# Tuning a minibinder, swap by swap

The starting design is a helical minibinder of 93 residues that lies against the strands and loops of a bacterial multi-ubiquitin domain-containing protein. None of these binders has been made or tested, so every structure and outcome is a computed prediction.

Starting design: SRRRLRRLIRRVLEEESPRERARYARELLEELLIFIGEDPGYGDISDAEKARIRAMSDEDIIAALRRAYEENGNVIDPYASAYAIVYTAYRAR

Target: MSTQNENAAGGGARGKPPSSKLVEIEVNGNPVEMAKEEASGLEVKQAAIAQGVNIQANFVLQQELPNGSSKIIGDDDPVHLHKHLRFTAIAPDDNS

Here is the predicted structure of the unmutated complex.
């Protein structure tokens, strides 16, 4: 059944069952499913929290780059999500 | 350059001639270096890192592209493709 034409349909609780693409990423080594291919850094953390990852929304999100370094993702920074992206969320250093 | 990178990825994935596929893979690699240099999300890419990426075999480039394509639902995604190629350059030995 080729109903994937609706993959961009709204994903709210009031609409049809979501047919949007699911993207599996990792946050702190835990799989996290995202219902969209673009999200803010805050949305990544919120999805991880909702799916049981032991982090808080004020943690600093970092994206692991393929060369082994990391990039800080601000709460309002857009992120293009694809499979195998790995993020770490670490408690902030403000009280250092 | 994202659009150009996507076009080159398509050429590599669709080309049936191994020789022409390898030629497109080399052209793609140069466009990829431009792409990651333009995207602040990849950080500073040194000349040594560019040389490491350029040293990839044609087969590793093509395999990384196919893997990224298949794992992303048979959709060409330049970000996923760039990630896969750079990751392969640092991990495949």
């Amino acid at each position: 059944m080729s109903t994937q034409n609706e993959n961009a349909a709204g994903g709210g609780a009031r609409g049809k069952p979501p047919s949007s693409k699911l993207v599996e990423i990792e946050v702190n080594g835990n799989p996290v499913e995202m219902a969209k291919e673009e999200a803010s850094g805050l949305e990544v953390k919120q999805a991880a929290i909702a799916q049981g990852v032991n982090i808080q929304a004020n943690f600093v999100l970092q994206q692991e780059l393929p060369n082994g370094s990391s990039k800080i993702i601000g709460d309002d920074d857009p992120v293009h999500l694809h499979k195998h992206l790995r993020f770490t969320a670490i408690a902030p250093d403000d009280n250092s | 350059s994202r659009r150009r990178l996507r076009r080159l990825i398509r050429r590599v994935l669709e080309e049936e001639s191994p020789r022409e596929r390898a030629r497109y893979a080399r052209e793609l690699l140069e466009e990829l270096l431009i792409f990651i240099g333009e995207d602040p999300g990849y950080g500073d890419i040194s000349d040594a890192e560019k040389a490491r990426i350029r040293a990839m075999s044609d087969e590793d480039i093509i395999a990384a592209l196919r893997r990224a394509y298949e794992e992303n639902g048979n959709v060409i995604d330049p970000y996923a493709s760039a990630y896969a190629i750079v990751y392969t350059a640092y991990r495949a030995r």

Binder helix 5 supplies most of the interface. Y79 rests on target H80, A80 on target H82, and Y83 on target P66, H82 and L85. V86 meets target P66, Y90 meets target N67, and R91 sits near the similarly charged target R86. Elsewhere, binder E49, E71 and D77 hydrogen-bond to target N67, H84 and H80, respectively.

Each round modifies the incumbent, the best design so far, and is judged against it. Residues belong to the binder unless marked as the target's.

## Round 1: G41W, Y79T, A80H, R91H

What happens when loop swap G41W joins Y79T, A80H and R91H in helix 5?

Result: The variant is inferior by the score. It cannot be placed reliably on the target. Y79T removes the ring resting on target H80, while G41W adds bulk near target L65 and K71. Either could hurt, as could the new histidines.

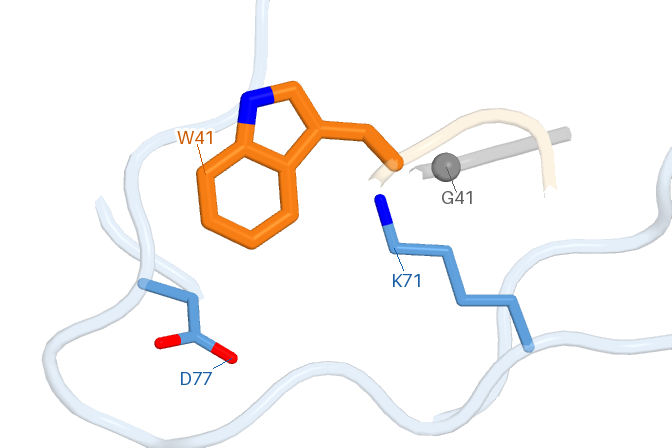
G41W near target K71 and D77, overlaid on the earlier pose, with the old side chain gray, the new one orange and target residues blue. Dashes in these pictures mark polar contacts in a single prediction; the text goes by what most predictions agree on, which may be fewer bonds.

## Round 2: Y42F, N72A

How do Y42F in a loop and N72A in helix 4 fare?

Result: By the score, the pair is inferior. Y42 only grazes target L65 and P66, and N72 target H82 and K83. Both swaps remove polar groups, but such faint contacts do not explain why the binding position becomes uncertain.

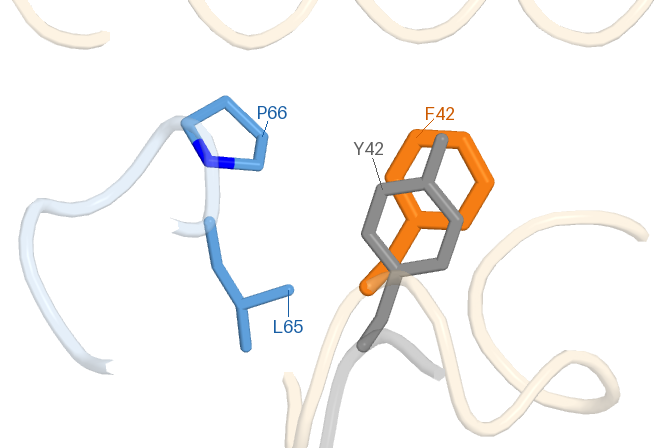
Y42F beside target L65 and P66.

## Round 3: I53L, D77E, Y83N, Y90K

What follows from combining I53L, D77E, Y83N and Y90K?

Result: This set is inferior by the score. No dependable complex emerges. A small amide probably cannot replace the Y83 ring against target P66, H82 and L85, though the partners of target H80 and N67 change too. I53, in helix 3, has no lasting target contact.

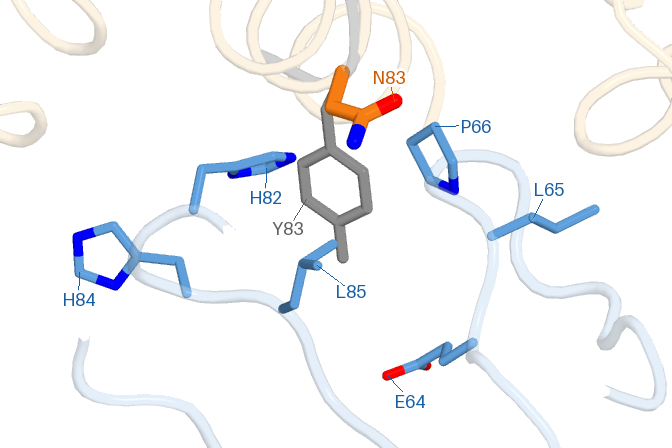
Y83N overlaid on the earlier pose, near target P66, H82 and L85.

## Round 4: G43K, N72S

What do G43K and N72S do together?

Result: They make the design inferior by the score. Its placement is unresolved, which the contacts do not explain: loop residue G43 has no regular target partner, and N72 merely brushes target H82 and K83.

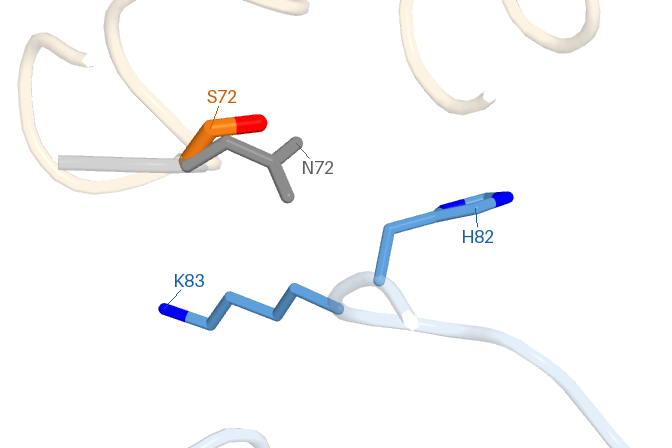
N72S near target H82 and K83.

## Round 5: A80M

How does lengthening one helix 5 side chain with A80M turn out?

Result: A80M is far superior by the score, and the variant becomes the incumbent. Alanine reaches only target H82, whereas methionine lies against target K83 as well. Its flexible, nonpolar chain plausibly fits between the histidine ring and the lysine's hydrocarbon stem. Y42 also gains packing against target L65 and a hydrogen bond to target N67, and E71 gains a backbone hydrogen bond with target K83.

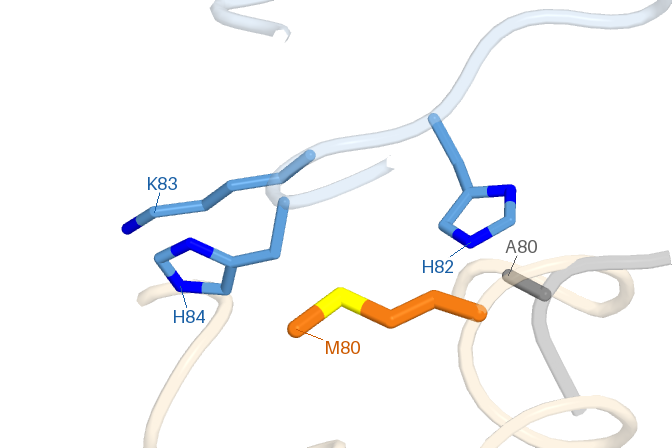
A80M beside target H82, K83 and H84.

## Round 6: E49R

What does the charge reversal E49R do in helix 3?

Result: The reversal is far inferior by the score. E49 touches and hydrogen-bonds to target N67, while the arginine variant has no clear placement. Glutamate's side chain accepts hydrogen bonds and arginine's donates them, so this spot may need an acceptor.

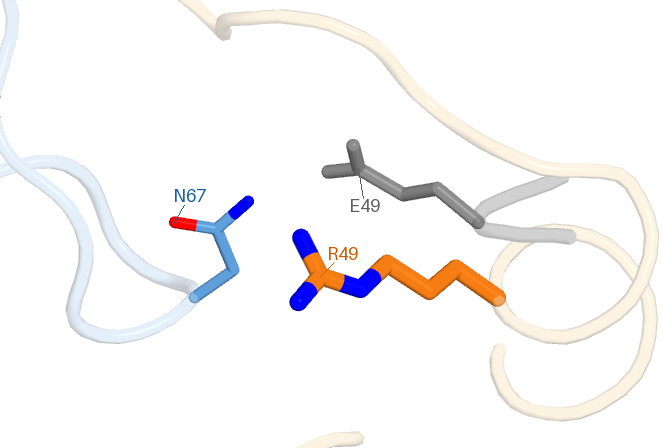
E49R beside target N67.

## Round 7: N72Q, Y90M

Where do N72Q and Y90M leave the design?

Result: It is far inferior by the score. The modelled complex becomes doubtful. Losing the Y90 ring against target N67 may matter, but so may lengthening residue 72 near target K83.

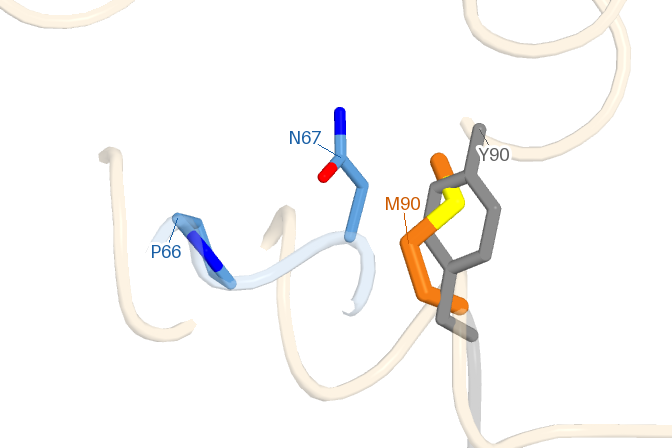
Y90M overlaid on the earlier pose, with target P66 and N67.

## Round 8: Y87M

What comes of Y87M in helix 5?

Result: Y87M is inferior by the score. Methionine settles against target P66, which tyrosine only skims, and hydrogen bonds form elsewhere to target K71 and H80. However, the Y42 and E71 contacts gained in round 5 vanish. Closer local packing apparently does not ensure a better interface overall.

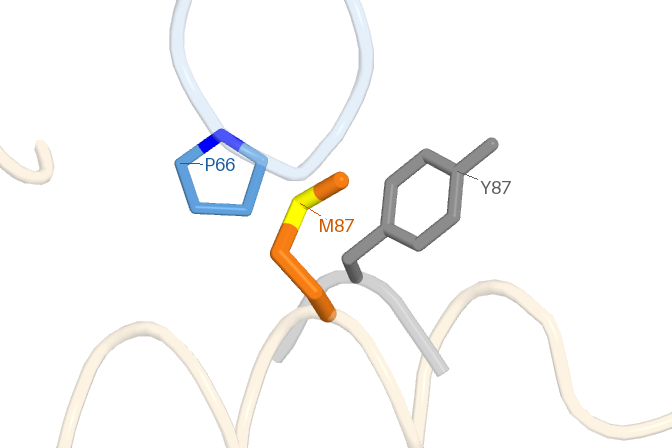
Y87M beside target P66.

## Round 9: P40V, N72S, M80L, Y83V

How does the design respond to P40V, N72S, M80L and Y83V?

Result: By the score, it is far inferior. Its position on the target is unclear. Valine cannot make the side-chain hydrogen bond of Y83 to target Q63 and probably covers less of target P66, H82 and L85. M80 and loop residue P40, which rests on target P78, also change, so the cause is not isolated.

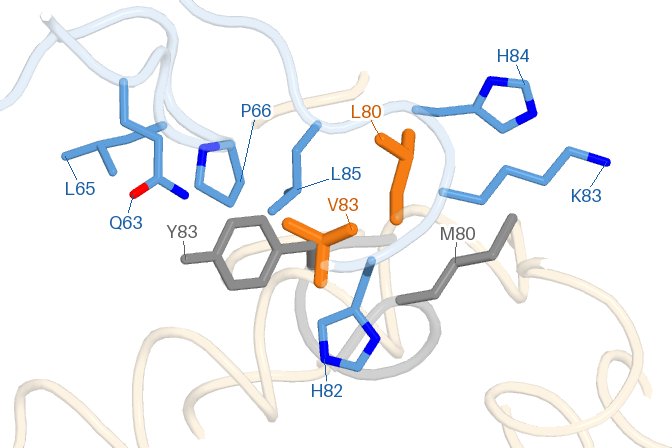
Y83V and M80L among target Q63, P66, H82, K83 and L85.

## Round 10: M80Y, Y90K

What is the effect of M80Y with Y90K?

Result: The combination is far inferior by the score. No trustworthy fit is found. A rigid ring may suit target H82 and K83 less well than methionine, although the lysine replacing Y90 beside target N67 could also be responsible.

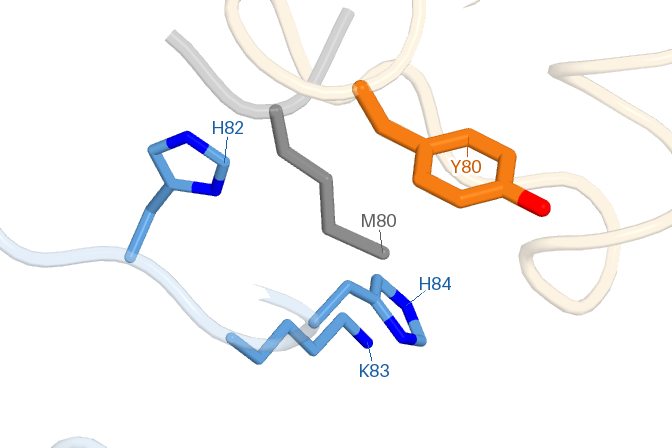
M80Y near target H82, K83 and H84.

## Round 11: D39E, E71D

What if D39E lengthens a loop acid while E71D shortens one in helix 4?

Result: Together they are far inferior by the score. D71 keeps the backbone hydrogen bond with target K83 and adds a hydrogen bond to target H84, while P40 gains one with target K71. Residue 39 loses its light touch on target H80, Y42 its hold on target L65 and N67, and Y79 its packing against target H82.

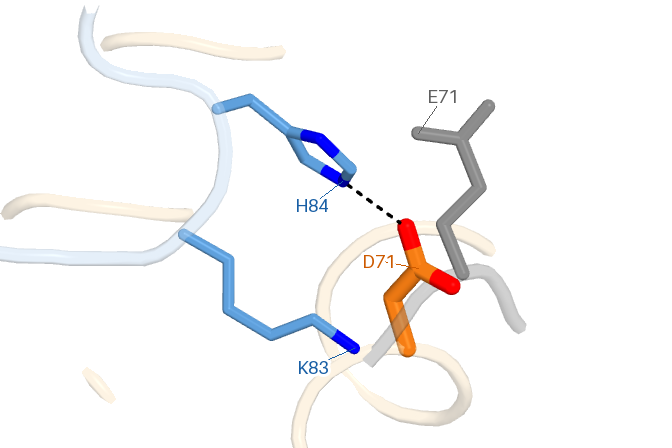
E71D beside target K83 and H84.

## Round 12: E71D

How does E71D do alone?

Result: It is about level by the score, so the incumbent stays. Aspartate keeps the backbone bond and adds a salt bridge to target K83 and a hydrogen bond to target H84, without evident benefit. This suggests that the previous loss comes from D39E or from the pairing.

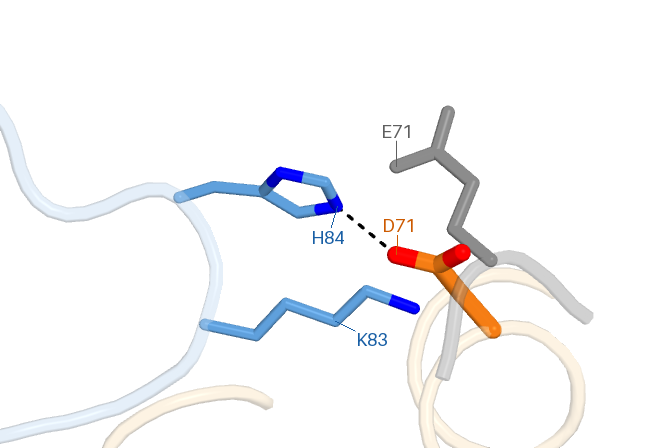
E71D with target K83 and H84.

## Round 13: R3E, L65A, Y87E, Y90L

What happens with R3E and L65A, in binder helices 1 and 4, alongside Y87E and Y90L?

Result: The variant is superior by the score, and all four swaps enter the incumbent. E87 presses against target P66 and forms a salt bridge with target R86, while L90 preserves the contact with target N67. Y83 gains hydrogen bonds to the backbone of target E64 and L65, and P40 a backbone bond with target K71. Y42 loses its round 5 gains, and E49 its packing against target N67. Binder residues 3 and 65 stay off the interface. The new charge pair is a plausible contributor, but no swap is tested alone.

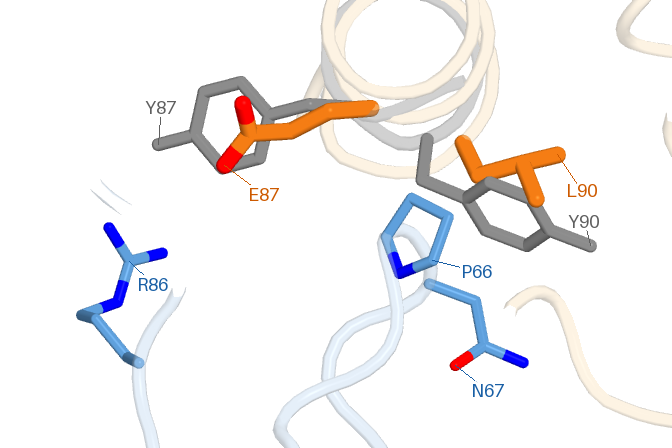
Y90L and Y87E near target P66, N67 and R86.

## Round 14: G43W, Y83H, E87M, R91D

How do G43W, Y83H, E87M and R91D compare with the incumbent?

Result: They are far inferior by the score. The binder has no convincing placement. The swaps remove the charges pairing E87 with target R86 and R91 with target E64, replace the well-connected Y83, and add bulk near target L65. Any of these could contribute.

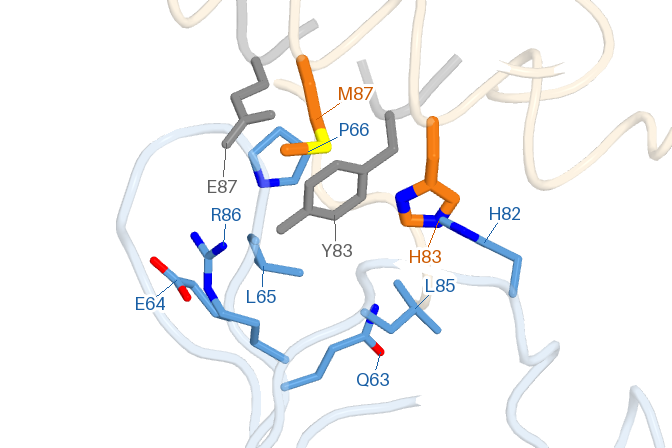
Y83H and E87M among target E64, L65, P66, H82 and R86.

## Round 15: E27R, M80Y, Y83N, R91P

What do E27R, M80Y, Y83N and R91P yield?

Result: This design is far inferior by the score. How it would sit is uncertain. E27, in helix 2, lies off the interface, but M80, Y83 and R91 all engage the target, so their replacement is the likelier cause. Proline may also distort the end of helix 5.

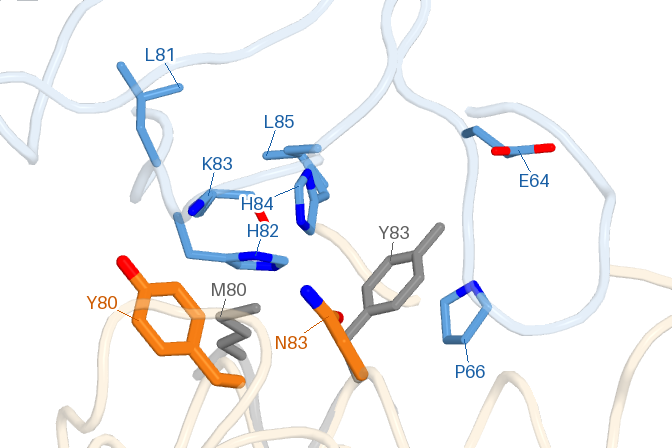
Y83N and M80Y overlaid on the earlier pose, near target P66, H82, K83 and L85.

## Round 16: R6K, E71D

What happens when E71D accompanies R6K in helix 1?

Result: The pair is superior by the score and is carried forward. Neither residue at position 6 holds the target, and D71 makes the same backbone hydrogen bond with target K83 as E71. These contacts do not explain the gain. Because E71D alone is level in an earlier design, R6K or the changed background may matter.

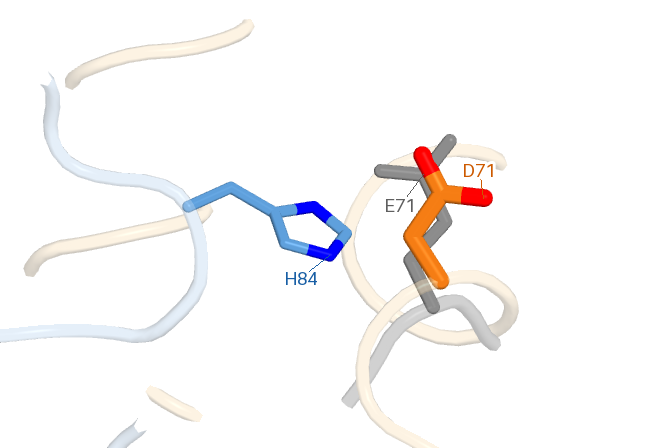
E71D near target H84.

## Round 17: S17D

Does the loop swap S17D make a difference?

Result: S17D is inferior by the score. Neither serine nor aspartate keeps contact with the target here, so the interface offers no explanation.

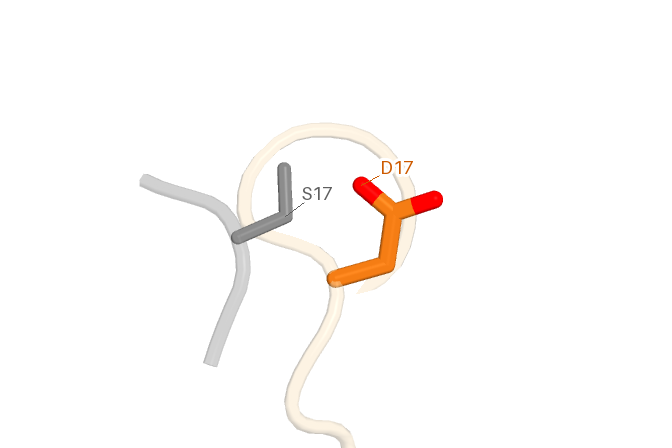
S17D, with no target residue close enough to draw.

## Round 18: N72D, E87Q

What if N72D adds a negative charge while E87Q removes one?

Result: By the score, the exchange is far inferior. Q87 still rests on target P66 but lacks the salt bridge to target R86, a likely cost. N72D cannot be excluded, though residue 72 still only grazes target K83. Y79 gains a hydrogen bond to target H80, and R91 is no longer close to target R86, but neither change makes up the loss.

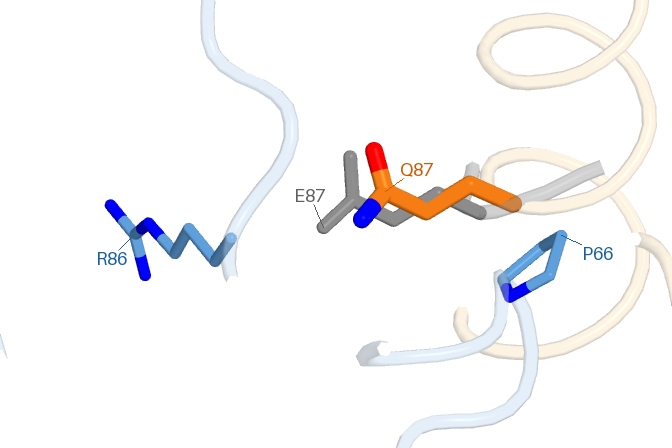
E87Q beside target P66 and R86.

## Round 19: M80Q

How does M80Q, a polar swap of similar length, fare?

Result: M80Q is far inferior by the score. Glutamine keeps the packing against target H82 but not target K83, and Y83 loses its hydrogen bond to the backbone of target L65. Position 80 appears to need nonpolar character as well as reach.

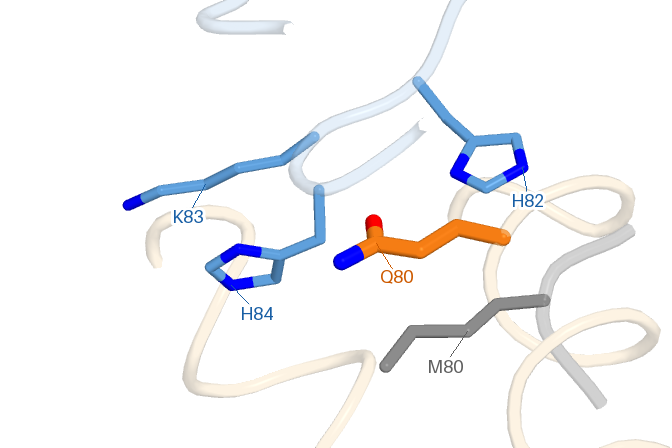
M80Q near target H82, K83 and H84.

## The final design

The best design comes from round 16 and is far superior to the start by the score, with a confidently predicted interface. It carries R3E, R6K, L65A, E71D, A80M, Y87E and Y90L.

Final sequence: SRERLKRLIRRVLEEESPRERARYARELLEELLIFIGEDPGYGDISDAEKARIRAMSDEDIIAAARRAYEDNGNVIDPYMSAYAIVETALRAR

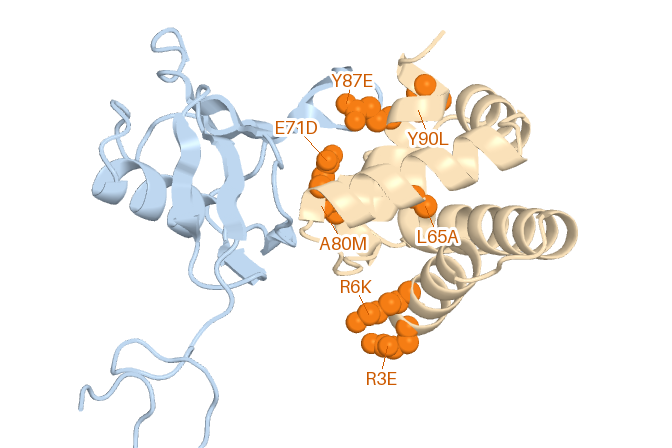
The final complex, with the target pale blue, the binder pale orange and side chains that differ from the start as orange spheres.

## What this target wants

The predictions favor an interface carried by binder helix 5. The clearest preference is for long, flexible, nonpolar methionine at position 80, against target H82 and K83. Alanine and glutamine both do far worse.

The favored design also has tyrosine at 83, covering target P66, H82 and L85 while bonding to the target backbone, and glutamate at 87, pairing with target R86. Both preferences are inferred from grouped swaps. Around them, aromatic Y79 meets target H80 and H82, nonpolar V86 and L90 meet target P66 and N67, and positive R91 pairs with target E64. Outside this helix, E49 hydrogen-bonds to target N67, and either acid at 71 maintains the backbone bond with target K83.

The predictions argue against arginine at 49, methionine at 87 and aspartate at 17. More tentatively, they discourage replacing Y83 or N72, neutralizing E87, and altering the binder loop from 39 to 43.